# Substitution by substitution: a minibinder for a UPF0102 protein

The target is the UPF0102 protein MM35RIKEN_05680, from Bacillota.

Target sequence: MSRSVGTWGEAQVANYLRQKKFRLVAHSYRCRFGEIDLIAMDGNTLCFVEVKTRSNLSVGLPRDYVTAAKRERIRKTALFYLSEKNLDCPVRFDVAEVYRGADGGVARITYMKNAFEVEAN

Starting minibinder sequence: EKEEEESKKFKELVKYLKEMKNDLKDKMDDEDKSDIERIIKKLEEKLKEYKNNEKKRKKIERQIWRYAKLFFIIMGEYLPDDELEKLLEKFKNR

Predicted starting complex, target first:
Amino acid sequence: MSRSVGTWGEAQVANYLRQKKFRLVAHSYRCRFGEIDLIAMDGNTLCFVEVKTRSNLSVGLPRDYVTAAKRERIRKTALFYLSEKNLDCPVRFDVAEVYRGADGGVARITYMKNAFEVEAN
Amino acid sequence: EKEEEESKKFKELVKYLKEMKNDLKDKMDDEDKSDIERIIKKLEEKLKEYKNNEKKRKKIERQIWRYAKLFFIIMGEYLPDDELEKLLEKFKNR
């Protein structure tokens, strides 16, 4: 069974994105190259979203964002997704950080559009 | 005109990728071989669309390069990394 903390964070970001008028396309997409937490349309741009759930204890610490190795796996996975769906739209890689409050709810979401470079546009 | 030159470039790209597939097919595992065959089929379909659909050529070019990039990613296990990047750049940056 997957980590429930990651699944909780994905659900919170999905709700956030719906409120921002993104159209959710997929979640937990996997192929042999890796996985992508959420896939959503922001207008005509297909967004591949990495979700990071952080505790309240990480507030104020330096951001430990997506490593170079993880970014490359995400890029490969996104190319595989585009191939399977035969898509020609522009793409974007975003990062969402979800901070879980002491009551188990969402204390904050930080959403970073274009968090790393796209080679496929 | 320039569209005919671009179509010839993509035709040469697809021919080159098919030759590379044939050269390496006995070294590839079954999953890689299956993905490569699917990618080549998609590239052939997009090449036909490119020739026949002037209005959508920019979008079709984007798809062709995405399929070619994926092809090179898969084939990279079977060739040196610097060789593959040089080949990809050669076709994109001429």
């Amino acid at each position: 069974m997957s980590r429930s903390v990651g699944t909780w964070g994905e659900a919170q970001v999905a709700n956030y994105l719906r409120q921002k008028k993104f159209r959710l396309v997929a979640h937990s997409y996997r192929c042999r190259f890796g996985e992508i937490d959420l896939i959503a349309m922001d207008g005509n741009t297909l967004c591949f979203v990495e979700v990071k759930t952080r505790s309240n204890l990480s507030v104020g610490l330096p951001r430990d964002y997506v490593t170079a190795a993880k970014r490359e796996r995400i890029r490969k996975t996104a190319l595989f997704y585009l191939s399977e769906k035969n898509l020609d739209c522009p793409v974007r890689f975003d990062v969402a950080e979800v901070y879980r409050g002491a009551d188990g709810g969402v204390a904050r979401i930080t959403y970073m559009k274009n968090a790393f470079e796209v080679e496929a546009n | 005109e320039k569209e005919e030159e671009e179509s010839k470039k993509f035709k040469e790209l697809v021919k080159y990728l098919k030759e590379m597939k044939n050269d390496l097919k006995d070294k590839m595992d079954d999953e890689d071989k299956s993905d490569i065959e699917r990618i080549i089929k998609k590239l052939e379909e997009k090449l036909k669309e490119y020739k026949n659909n002037e209005k959508k050529r920019k979008k079709i070019e984007r798809q062709i390069w995405r399929y070619a990039k994926l092809f090179f990613i898969i084939m990279g296990e079977y060739l040196p990394d610097d060789e593959l990047e040089k080949l990809l750049e050669k076709f994109k940056n001429r």

All structures and effects on binding here come from a structure prediction model, so they are presumably sensible guesses, but none has been measured.

## The binder's second helix

Round 1 tries E31->Y/K46->R in the binder's second helix. The starting design has no reliable position on the target, so neither old residue has known partners. The predicted effect is negative. The variant cannot be placed reliably either, leaving no contacts to explain the result, and the starting design remains the running best.

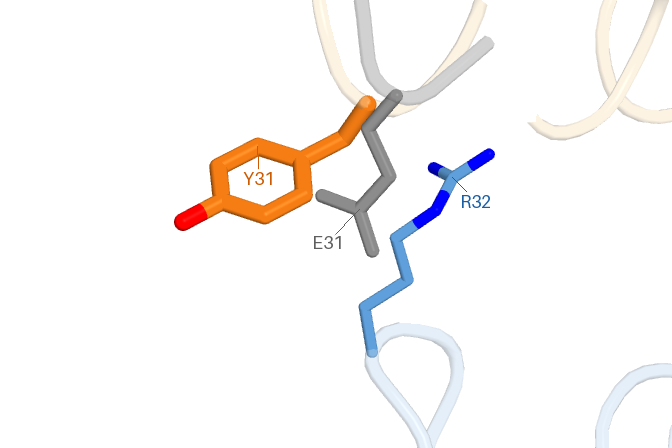
E31->Y and target R32, with the old side chain in gray, the new one in orange and the target in blue. Only one of the repeated predictions is pictured each time, with dashes for its possible hydrogen bonds; the text counts only contacts that most of the models share.

Round 2 replaces neighboring acidic residues of the same unplaced helix with E31->K/D32->G. Computed binding goes down, and the pair is dropped. The docking stays uncertain. The shift toward positive charge could be responsible, as could glycine's tendency to loosen a helix.

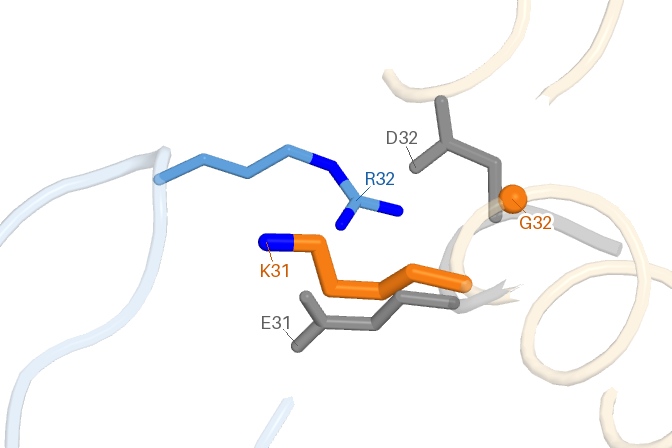
E31->K/D32->G with target R32, the old binder superimposed on the new pose.

## The third helix and its flanking segments

Round 3 makes Q63->L in the third helix, exchanging a polar amide with no assigned partner for a hydrophobic side chain. The calculation disfavors it, and glutamine stays. Without a settled arrangement of the two proteins, the cause is unclear.

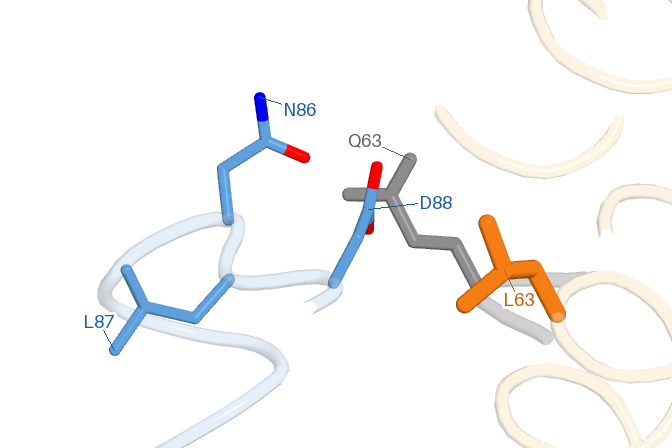
Q63->L with target N86, L87 and D88.

In round 4, I73->V trims a methylene group from a residue farther along the helix, whose contacts are also unknown. Computed binding is about unchanged, so the substitution is not kept. The variant can be placed, however, with V73 against target F33 and K76, which suggests a patch suited to a small nonpolar side chain.

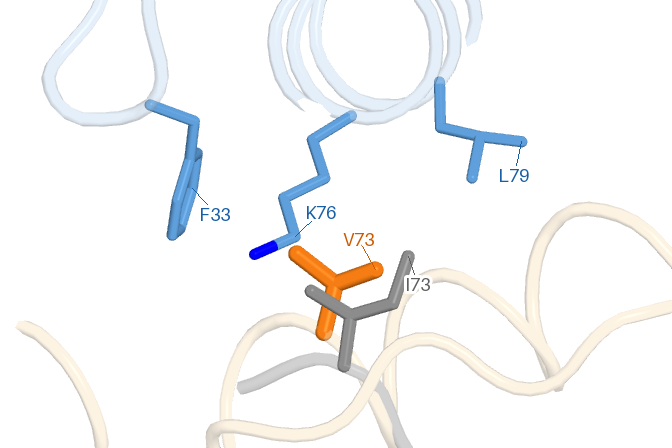
I73->V with target F33, K76 and L79.

Round 5 tries R62->N, swapping a long, positive third-helix side chain with no established contacts for a short, neutral one. This is predicted to impair binding and is discarded. No dependable complex emerges to show why.

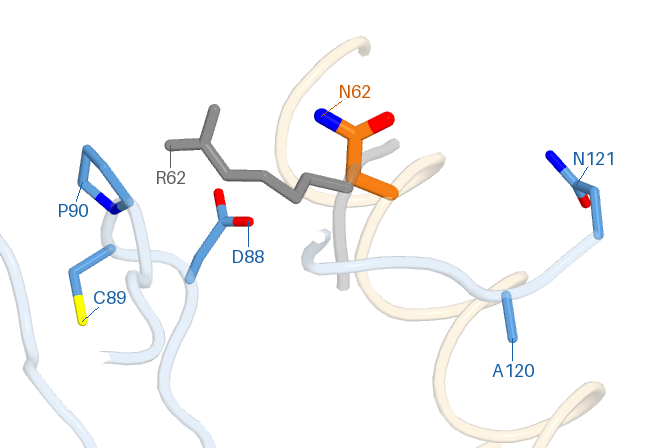
R62->N with target D88, C89, P90, A120 and N121.

Round 6 returns to the starting design's unplaced isoleucine with I73->E. The predicted effect is negative, and the running best stands. Glutamate gains no trustworthy contacts. If it faces the patch that valine found, burying a charge beside target F33 would probably be costly.

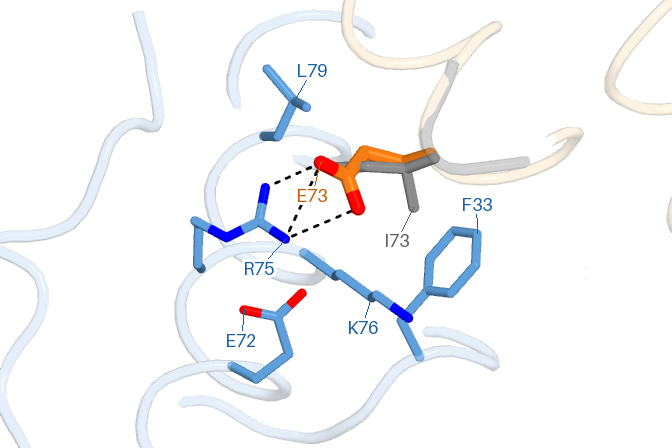
I73->E with target F33, E72, R75, K76 and L79.

In round 7, R66->W puts a bulky aromatic ring midway along the third helix, replacing an arginine whose partners are undetermined. Computed binding falls, so arginine stays. The variant's position is too uncertain to reveal a cause.

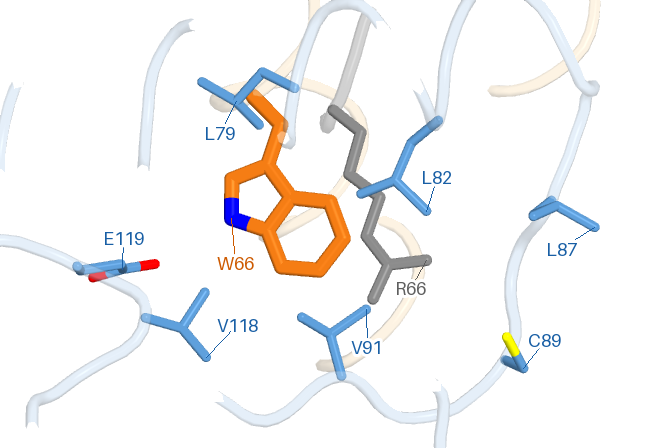
R66->W with target L79, L82, L87, C89, V91, V118 and E119.

Round 8 makes the same exchange one turn earlier, R62->W, again with no known contacts to compare. It is disfavored by the calculation and set aside. The binder remains unplaced, so neither a small amide nor a large ring here is enough to anchor it.

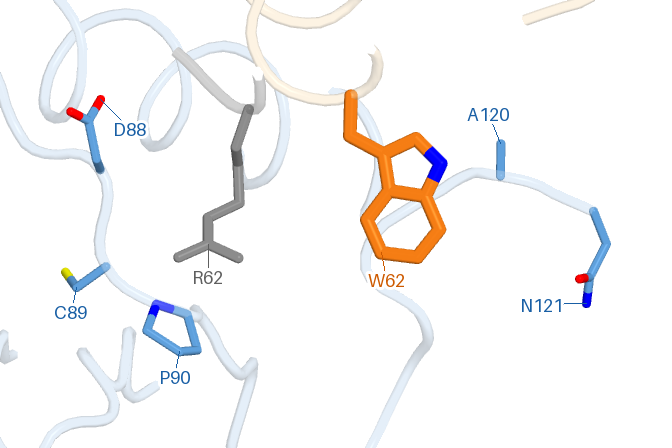
R62->W with target D88, C89, P90, A120 and N121.

Round 9 visits the binder's C-terminal loop with K92->R, keeping the charge of a lysine that has no defined partner. Computed binding goes down, and lysine is retained. The docking is still unresolved, leaving the decline unexplained.

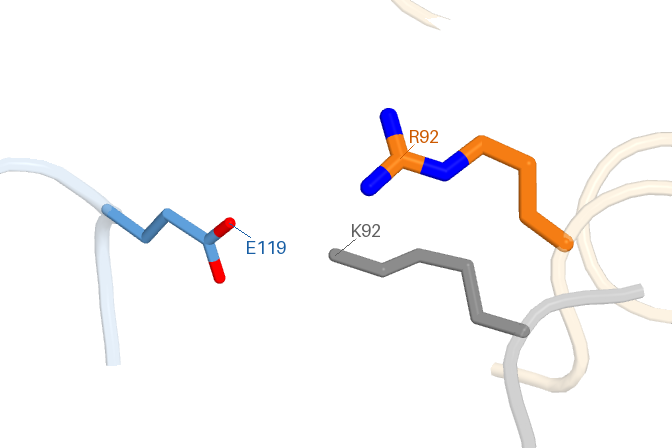
K92->R with target E119.

Round 10 combines R38->L/R62->Y, removing arginines from the second and third helices, neither with assignable contacts. The pair is predicted to impair binding and is dropped. No reliable interface appears, and the two effects cannot be separated, though every variant lacking binder R62 has fared worse.

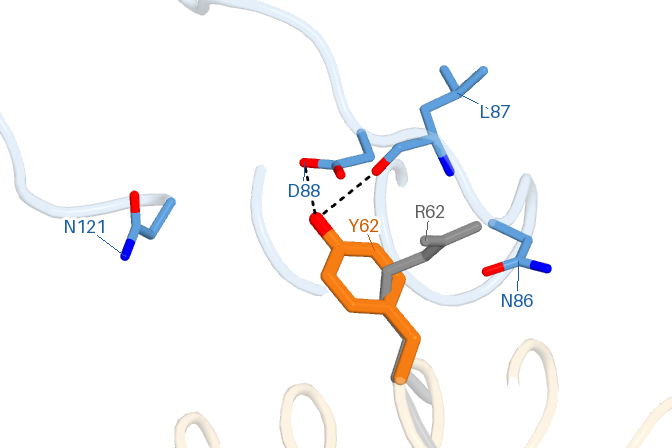
R62->Y with target N86, L87, D88 and N121, the old binder superimposed on the new pose.

## Around target R32 and F33

Round 11 tries L70->M in the third helix, replacing a branched side chain of unknown contacts with a longer, more flexible one. The modelled interface improves, and this variant becomes the running best. The binder now has a well-defined position, with M70 nestled against target F33, L79 and F80. Methionine probably adapts to this hydrophobic cluster more easily than leucine does.

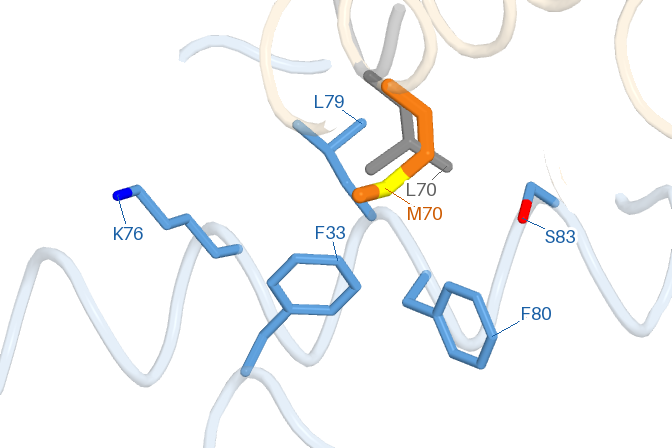
L70->M with target F33, K76, L79, F80 and S83.

Round 12 repeats I73->V, now alongside M70, where the isoleucine rests on target F33 and K76. Computed binding goes up, and valine is carried forward. V73 keeps the same partners, while binder Y78 comes to lie against target R75, K76 and L79. Binder D35 leaves target F80, and binder R66 loses its hydrogen bond to the backbone of target L87. The smaller side chain may let the helix settle differently, a benefit that seems to depend on M70, given the neutral result in round 4.

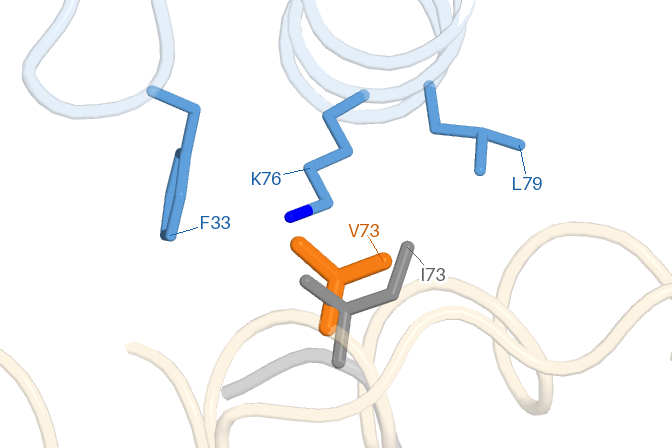
I73->V with target F33, K76 and L79.

Round 13 introduces E31->R/Y67->W. In the running best, binder E31 lies against target R32 and forms a salt bridge with it. Binder Y67, on the third helix, touches target S83 and hydrogen-bonds to its backbone and to target N86. The modelled interface deteriorates sharply, and the pair is rejected. The binder no longer docks reliably. Arginine would plausibly repel target R32, and tryptophan lacks tyrosine's hydroxyl group, but either or both could be to blame.

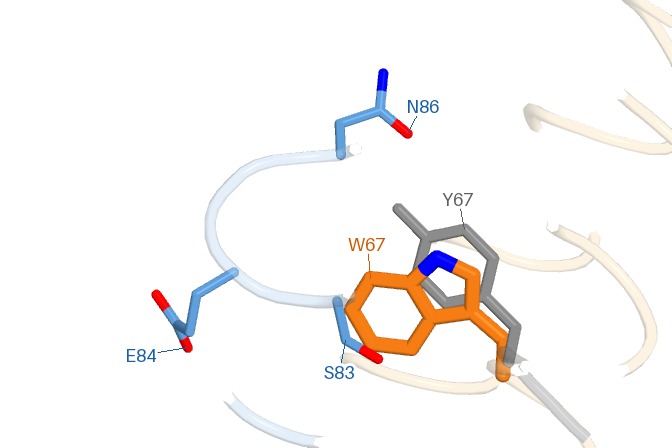
Y67->W with target S83, E84 and N86.

In round 14, I74->R changes a third-helix residue that only grazes target R32 and F33. The predicted effect is strongly negative, so isoleucine stays. Again the binder loses its defined position. A long, positive side chain may be hard to fit between target R32 and the hydrophobic cluster, however little the original residue touches them.

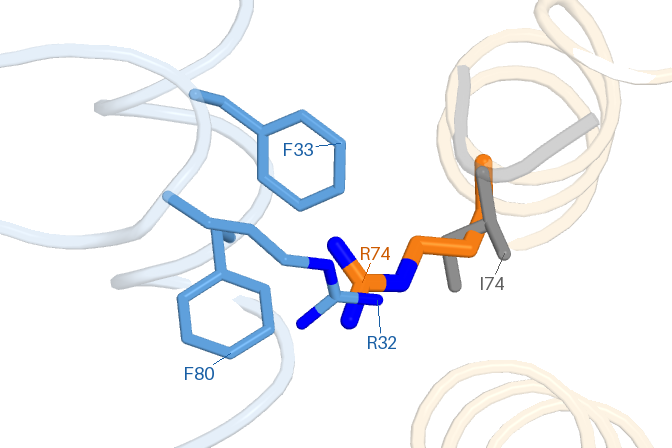
I74->R with target R32, F33 and F80, the variant superimposed on the earlier design's pose.

## The target's N86 loop and C-terminus

Round 15 tests R38->K/Q63->L. Binder R38 hydrogen-bonds to the backbone of target S83. Binder Q63 hydrogen-bonds to target N86, including its backbone, and leans on target L87 and D88. Computed binding rises greatly, and both substitutions join the running best.

K38 has no lasting contact with the target, while L63 lies along target N86, L87 and D88. Binder K42 now hydrogen-bonds to target N86 and the backbone of S83. There are apparent costs: binder D35 approaches the similarly charged target E84, binder Y67 loses its bond to the target S83 backbone, and binder R66 and Y78 part from target L79 and R75, respectively. Leucine may supply a snug nonpolar surface while K42 takes over the polar work. Since Q63->L alone is disfavored in the starting design, context probably matters, and neither substitution can take sole credit.

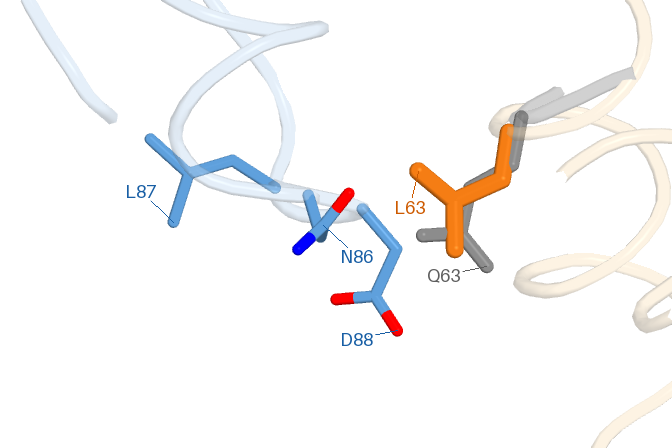
Q63->L with target N86, L87 and D88.

Round 16 makes K69->A, shortening a third-helix lysine that touches target L79 and N121 and hydrogen-bonds to the latter's backbone. The calculation strongly disfavors it, and lysine is kept. A69 still touches target L79 but no longer reaches N121. Binder M70 also loses contact with target S83, while binder D35 moves away from target E84. Lysine's length and charge probably secure the target's C-terminal residue, and easing the acidic repulsion apparently cannot make up for the losses.

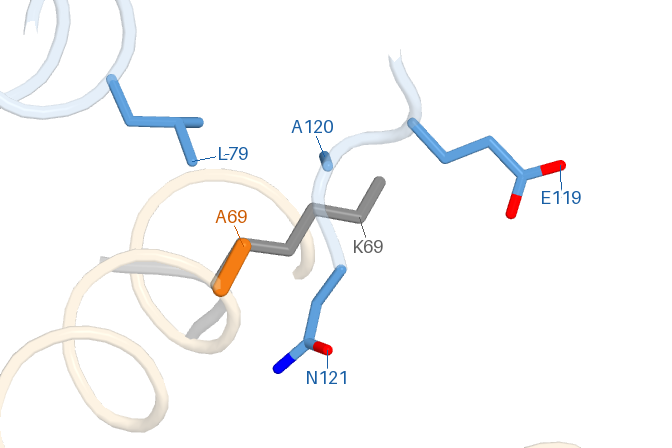
K69->A with target L79, E119, A120 and N121.

## The whole interface

The best design overall comes from round 15 and carries R38->K/Q63->L/L70->M/I73->V. Its predicted binding is far better than that of the starting design, and its interface is modelled with confidence.

Final sequence: EKEEEESKKFKELVKYLKEMKNDLKDKMDDEDKSDIEKIIKKLEEKLKEYKNNEKKRKKIERLIWRYAKMFFVIMGEYLPDDELEKLLEKFKNR

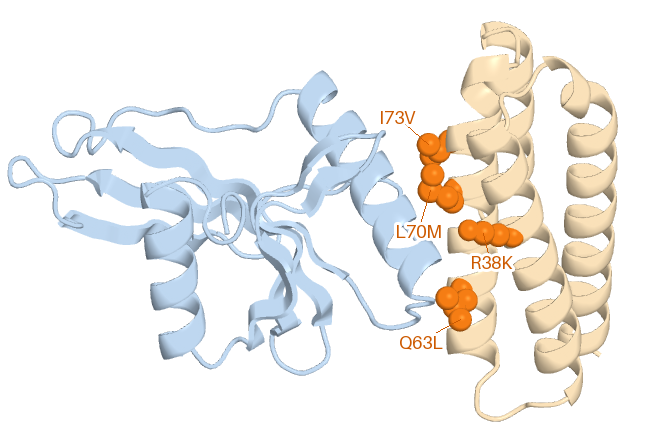
The final complex, with the target in pale blue, the binder in pale orange and the side chains that differ from the start as orange spheres.

Against this target, the predictions favor a helix with well-fitted nonpolar side chains: flexible M70 against target F33, L79, F80 and S83, and compact V73 against target F33 and K76. Binder L63, favored in a design that also has K38, extends this surface onto target N86, L87 and D88.

Long polar side chains surround that core. In the final model, binder R62 hydrogen-bonds to the target backbone at D88, binder R66 at L87 and C89, and binder K69 at N121. Binder K42 and Y67 engage target S83 and N86, while the binder's acidic E31, D32 and D35 form salt bridges with target R32.

The predictions argue against glutamate at binder position 73, arginine at 74 and alanine at 69. Replacing binder R62 or R66 is also disfavored, though this is tested only in the starting design. Keeping binder E31 and D32 acidic and retaining Y67 looks prudent, with the caveat that these are only ever changed in paired substitutions.